Q: How can a small helical protein grip a site that mixes exposed aromatic and aliphatic side chains with polar and charged ones? The target is a MarR family transcriptional regulator from Cyanophyceae.

Its sequence is: MQYPDSTLERAIRAVRCSPFQIKLFVDMQVQRVSLAEIAGASGVDKQYTLQPLTEMGAENALLWLIQVGLLRREVDGQGLTDSFRLTPLGRQLVEKFQQQPWHPPTSVEQFHNLISRWRGVFSV

The starting minibinder is: SKEEELDKAMKMVVEADSLFMYQNDPHKALEILYGVEEVIRKAGLDHKPLIDITALMLRHITAAANQ

A model of the two together, with the target as the first chain:
Amino acid sequence: MQYPDSTLERAIRAVRCSPFQIKLFVDMQVQRVSLAEIAGASGVDKQYTLQPLTEMGAENALLWLIQVGLLRREVDGQGLTDSFRLTPLGRQLVEKFQQQPWHPPTSVEQFHNLISRWRGVFSV
Amino acid sequence: SKEEELDKAMKMVVEADSLFMYQNDPHKALEILYGVEEVIRKAGLDHKPLIDITALMLRHITAAANQ
Repeated sequence: MQYPDSTLERAIRAVRCSPFQIKLFVDMQVQRVSLAEIAGASGVDKQYTLQPLTEMGAENALLWLIQVGLLRREVDGQGLTDSFRLTPLGRQLVEKFQQQPWHPPTSVEQFHNLISRWRGVFSV
Repeated sequence: SKEEELDKAMKMVVEADSLFMYQNDPHKALEILYGVEEVIRKAGLDHKPLIDITALMLRHITAAANQ
């Protein structure tokens, strides 16, 4: 599936600016991953984050990755779960990262991602 | 230079966001954001996105810290 360049750039910037390490997305290639696994000491132990995130902090970061199209929340017969999966866009980006690792984000890229995220919170 | 001070301020904003959103430390985030305002004033920065986002974050994080 082909995606517009602007969609890819936005998603790549969001991933590069996220608090998550590539190990999280590699694991998501083969299975859903729960919020409980990503947050707190578990996230550090599994190499998903460099430092522990609160559950709310981890969820906030994951929700931004959903908004840019990288992830989706897992759905079961009872509705939305606390587990997350890669979208088709997300799988494509992770495979690309495994072939050519992304460089760390610049301060300007981090700032632009932050502005986009905060504007999404207060957009009316 | 103004460019160096702008980059410093952007890094501070990013740090404050991480503290607030991911570490649940609104008081330290506010401390950093007051520092951003000082950098803006001392260096005479006129970068509207920086000024606007700093003010927005201060307002909302202050409200969150007082709950």

A: It has to cover the greasy surface without stranding polar groups away from water. The starting design sets its first and third helices against a mostly helical site that includes the target's F111, L114, R117 and W118. All structures and binding effects here are computed, and only experiments could confirm them.

Q: With that design as the incumbent, what do the binder substitutions M10->L and H60->V do?

A: Computed binding is about level, so the incumbent stays. L10, in the first helix, meets the target's F111 as methionine does. V60, in the third, keeps histidine's partners, the target's W118 and F122. A few contacts appear elsewhere without a net benefit.

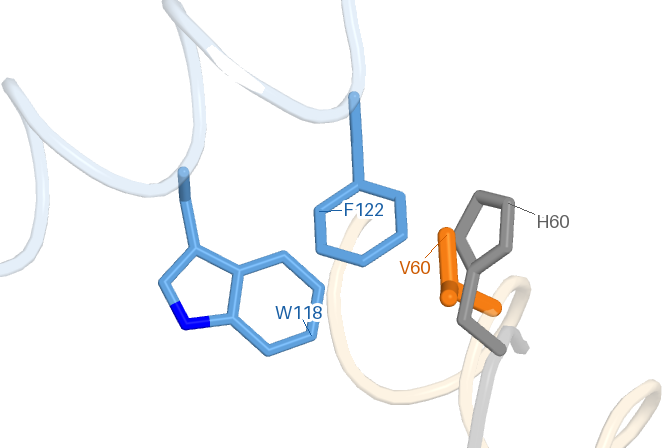
H60->V beside the target's W118 and F122, with the old side chain gray, the new one orange and target residues blue. Dashes in these pictures mark polar contacts in a single prediction; the text follows the consensus of the predictions, so the two can differ.

Q: What about F20->V, in the first helix?

A: The prediction hardly moves, and the substitution is dropped. Phenylalanine rests against the target's W118, whereas the smaller valine finds no lasting partner. That ring contact seems dispensable, or is offset by new contacts from the binder's V14 and M21.

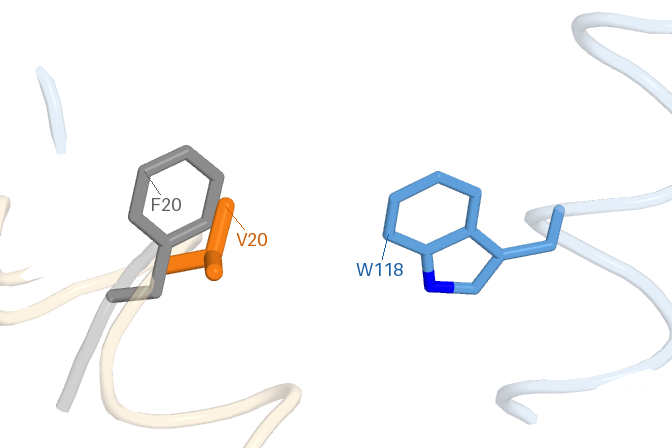
F20->V with the target's W118.

Q: And K11->R together with V14->L, on the same helix?

A: This candidate ties with the incumbent in silico and is set aside. The longer L14 adds the target's L114 to valine's contact with Q110, while R11 only grazes the target's S107, which lysine lies against. The effects might cancel, or both might be small.

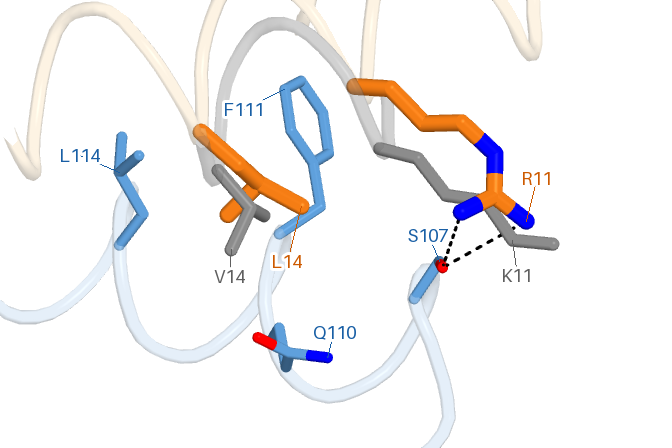
V14->L and K11->R with the target's S107, Q110, F111 and L114.

Q: What happens with M57->E, in the third helix?

A: Predicted binding is essentially unchanged, so methionine stays. Glutamate keeps the contact with the target's W118 and adds a hydrogen bond to it. However, the binder's F20 and I61 lose touch with that tryptophan, which may offset the new bond.

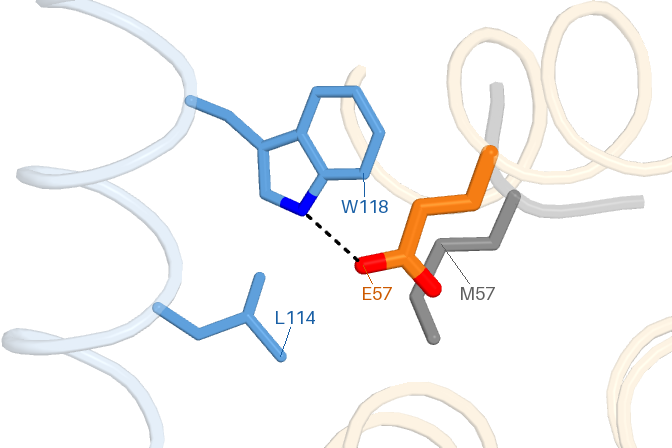
M57->E with the target's L114 and W118.

Q: How does Q23->T fare, at the end of the first helix?

A: It comes out even in the prediction and is not kept. Glutamine only brushes the target's stretch from Q51 to T54, and the shorter threonine just skims T54. Neither polar side chain gets a real hold.

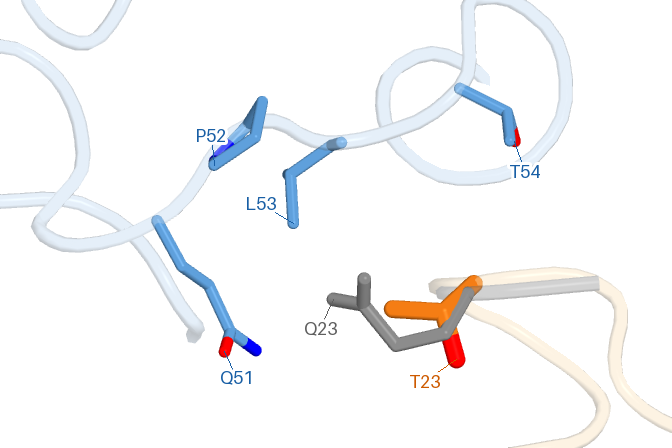
Q23->T near the target's Q51, P52, L53 and T54.

Q: And Q23->Y?

A: This candidate is expected to be a stronger binder and becomes the incumbent. Tyrosine settles against the target's loop residue L53, plausibly because its broad ring covers nonpolar surface that glutamine and threonine cannot. The backbone of the binder's Y22 also hydrogen-bonds to the target's T54, though that bond appears in level candidates too.

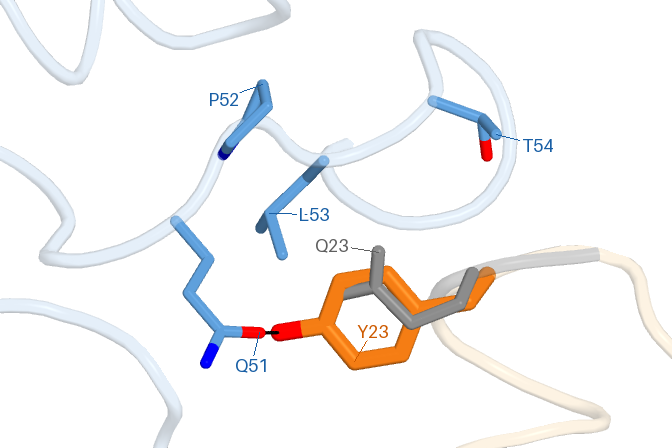
Q23->Y near the target's Q51, P52, L53 and T54.

Q: What comes of D17->K in the first helix with L56->R in the third?

A: Computed binding goes down sharply, and both are discarded. The binder's D17 forms a salt bridge with the target's R117 and a hydrogen bond to W118. Lysine loses both, keeping only the contact with L114. Meanwhile, R56 touches the target's F122 in place of leucine's W118. Reversing the charge beside R117 is a likely cause, but the pair does not isolate it.

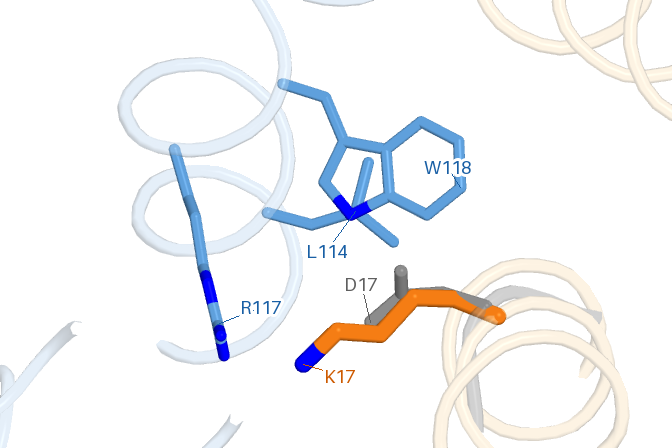
D17->K with the target's L114, R117 and W118.

Q: What about M21->E in the first helix, combined with Y23->Q?

A: The candidate is a poorer predicted binder, so the incumbent stands. Methionine lies against the target's W118, with its backbone hydrogen-bonded to the target's N60. Glutamate bonds to N60 and forms a salt bridge with R117, but leaves W118. Q23 gives up tyrosine's hold on the target's L53. Undoing that earlier gain could explain the decline without any harm from E21.

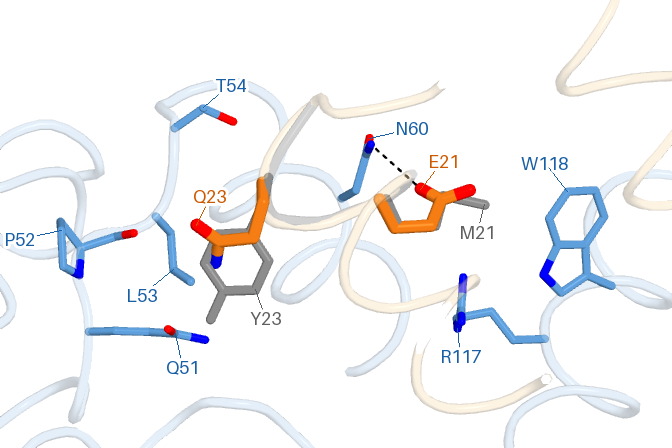
M21->E and Y23->Q with the target's Q51 to T54, N60, R117 and W118.

Q: And M21->R alone?

A: It underperforms in silico and is rejected. Arginine loses methionine's links to the target's N60 and W118 and puts a positive charge close to the target's R117. The salt bridge from the binder's D17 also disappears. Repulsion and the broken ion pair probably outweigh a new hydrogen bond between the binder's Y22 and R117.

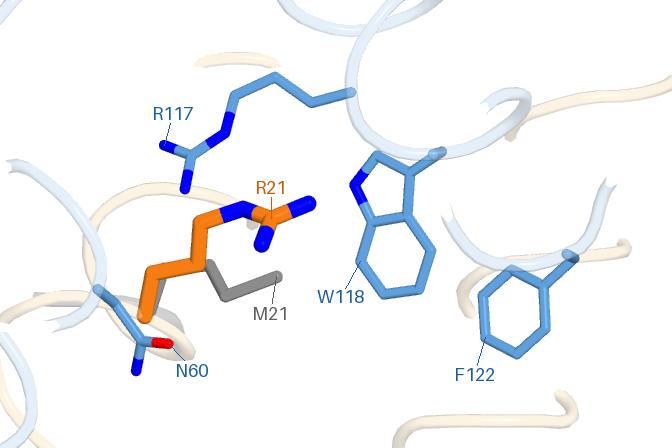
M21->R with the target's N60, R117, W118 and F122.

Q: What do F20->M and L56->K do together?

A: Computed binding goes up, and this becomes the incumbent. Where leucine simply touches the target's W118, lysine lies along W118 and V121 and hydrogen-bonds to their backbones. Its amine suits the carbonyls exposed near a helix end. M20 gives up phenylalanine's contact with W118 and only grazes the target's M56, while the binder's M21 shifts from W118 to the target's N60, A61 and R117. This pair alone cannot apportion the credit.

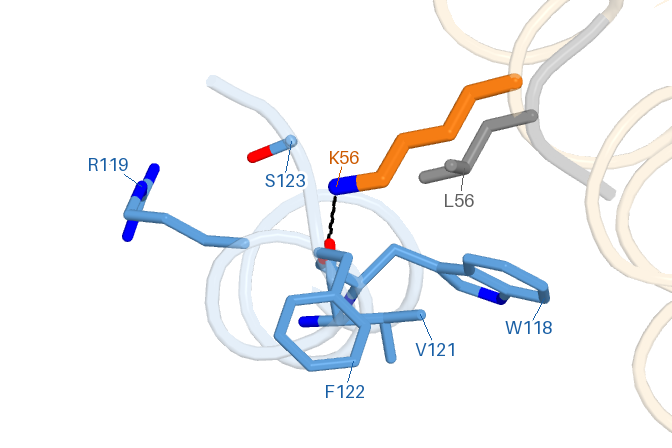
L56->K with the target's W118, R119, V121, F122 and S123.

Q: What does K56->L show, with M20 left in place?

A: It comes out behind in the prediction, so K56 stays. Leucine touches the target's W118 and F122, but its side chain cannot hydrogen-bond to the backbone. Lysine is thus favored over leucine in this setting, perhaps for those bonds or for the way it seats the helix.

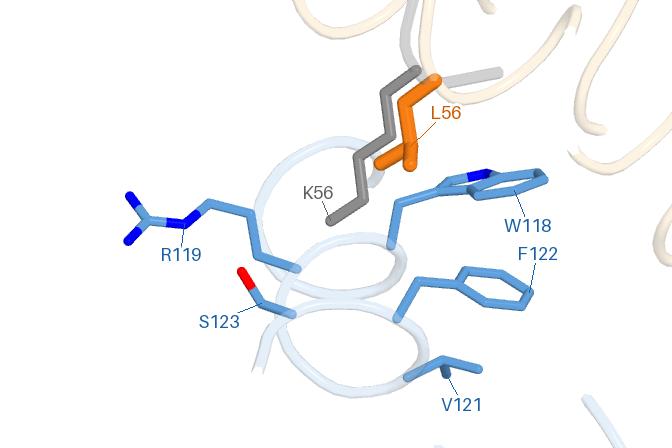
K56->L with the target's W118, R119, V121, F122 and S123.

Q: How about Y22->W, in the first helix, with K56->D?

A: This candidate is expected to be a much weaker binder and is not adopted. Tyrosine fits against the target's P19, G57 and A61. The bulkier tryptophan keeps P19 and reaches S18, but leaves G57 and A61. Aspartate touches only the target's F122 and cannot donate hydrogen bonds to backbone carbonyls. A displaced ring, an unwelcome negative charge, or both could be responsible.

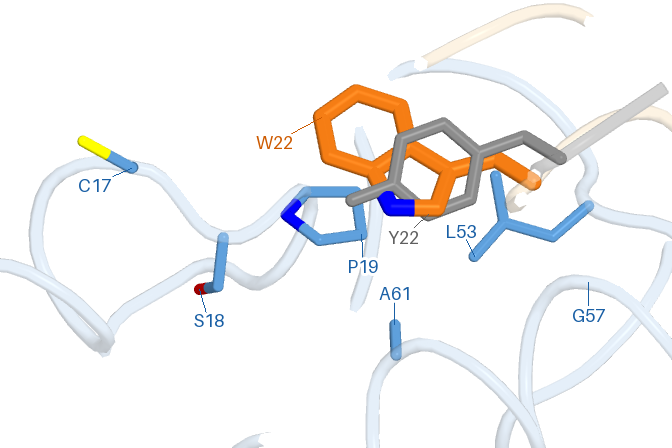
Y22->W with the target's C17, S18, P19, L53, G57 and A61.

Q: And N24->V, in the loop after the first helix, with L50->Y in the third?

A: The pair falls far behind in the prediction, leaving the incumbent in place. V24 still meets the target's M56, and Y50 still meets its F111. Elsewhere, the binder's M21 loses the target's A61, and Y22 loses G57 and the bond to T54. That suggests a shifted fit, but the contacts do not reveal which substitution causes so large a drop.

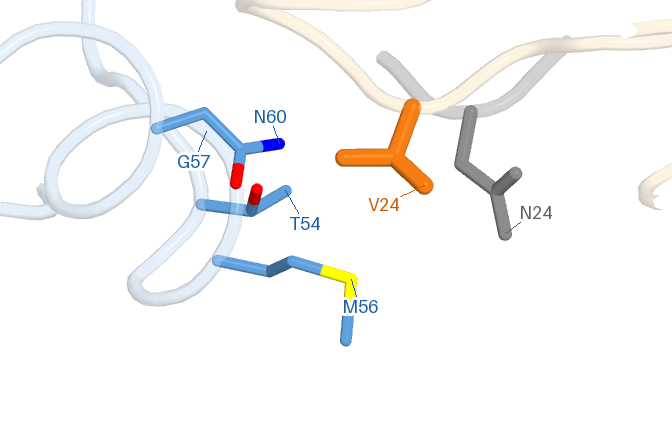
N24->V with the target's T54, M56, G57 and N60.

Q: What about D7->Q, early in the first helix, with K56->W?

A: It is a far poorer predicted binder, and neither change is kept. In the incumbent, D7 hydrogen-bonds to the target's S107, whereas glutamine only brushes V108. Tryptophan spreads over the target's W118, V121 and F122 without lysine's backbone bonds, and the binder's H60 loses V121. The large ring may crowd this corner, though the lost S107 bond could also matter.

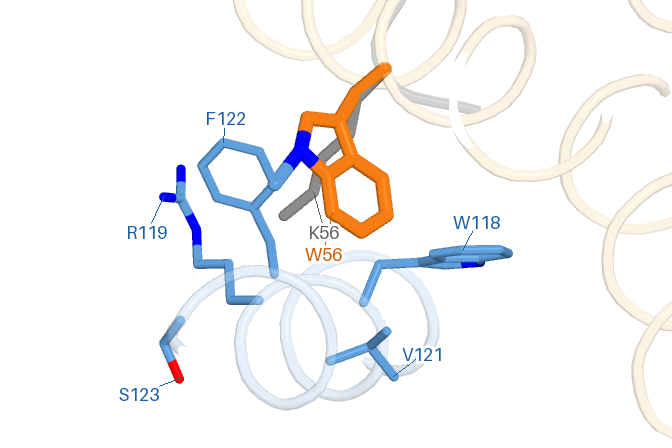
K56->W with the target's W118, R119, V121, F122 and S123.

Q: Does V13->I, in the first helix, change anything?

A: Computed binding stays about the same, so valine remains. Isoleucine's extra carbon reaches the target's F111 while keeping valine's contact with L114. The binder's H47 and P49 also meet F111, but further covering that ring seems to add little.

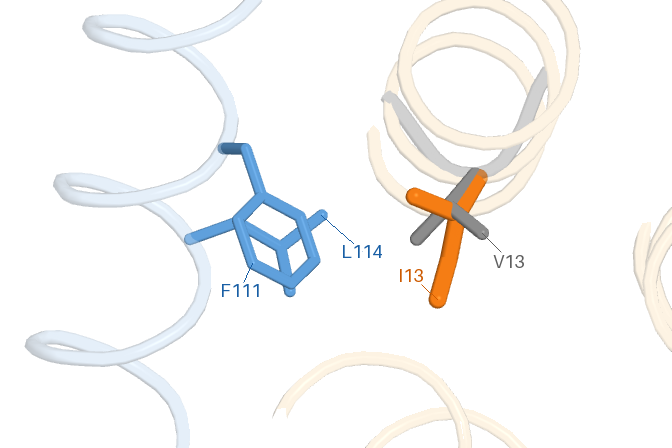
V13->I with the target's F111 and L114.

Q: What happens with V14->L and K56->A?

A: This candidate outperforms the incumbent in silico and replaces it. Leucine extends valine's contact with the target's Q110 to S107 and L114. Alanine surrenders lysine's backbone bonds and touches the target's F122, while the binder's Y22 trades its bond to T54 for contact with the target's L53. Lysine's bonds are evidently not essential, and a small residue may let the helix settle closer. Since V14->L gives no gain alongside K11->R, neither substitution can take sole credit.

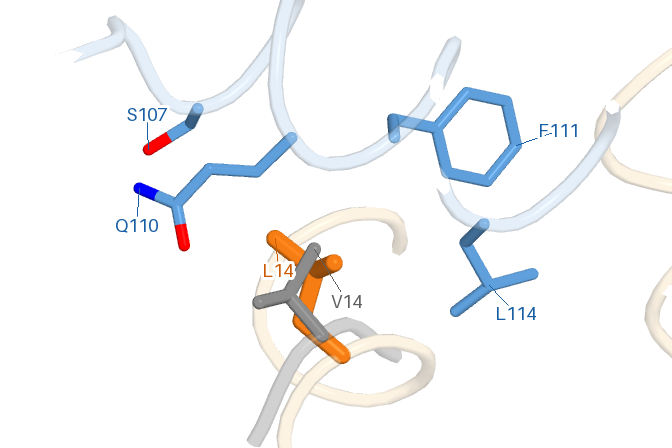
V14->L with the target's S107, Q110, F111 and L114.

Q: Which design is best overall?

A: That last candidate, which carries V14->L, F20->M, Q23->Y and L56->A. It is expected to be a much stronger binder than the starting design, and its interface is modelled with confidence.

Its sequence is: SKEEELDKAMKMVLEADSLMMYYNDPHKALEILYGVEEVIRKAGLDHKPLIDITAAMLRHITAAANQ

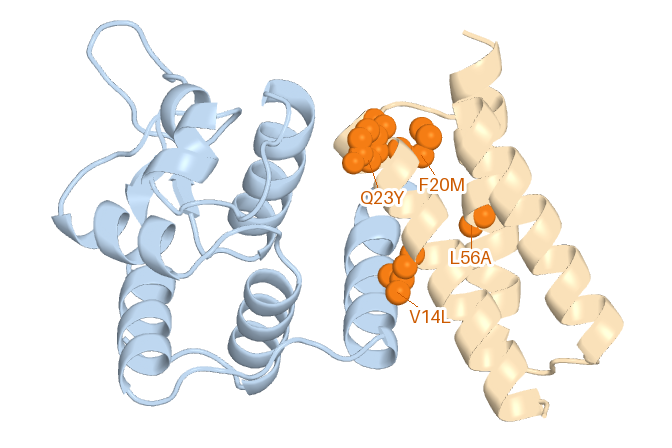
The whole final complex, with the target pale blue, the binder pale orange and side chains that differ from the start as orange spheres.

Q: What does this target want from a binder?

A: The predictions favor a nonpolar face over the target's F111, L114 and W118, supplied by the binder's M10, V13, L14, L50, I53, M57 and I61, with H60 against W118 and V121. Within that face, they favor aspartate at binder position 17, pairing with the target's R117 and hydrogen-bonding to W118.

Beside it, the binder's M21 spans the target's N60, A61 and R117, and Y22 covers the target's P19, L53 and G57. Tyrosine is favored at binder position 23, although its own contact with L53 does not persist in the final model. At binder position 56, lysine beats leucine, and alanine does well in company with L14.

The predictions argue against positive charge near the target's R117, most directly at binder position 21. Lysine at 17, tryptophan at 22, valine at 24, tyrosine at 50, glutamine at 7, and arginine, aspartate or tryptophan at 56 all deserve caution, though each appears only in a losing pair. An extra contact or hydrogen bond often leaves computed binding level, so each is best weighed against what it displaces.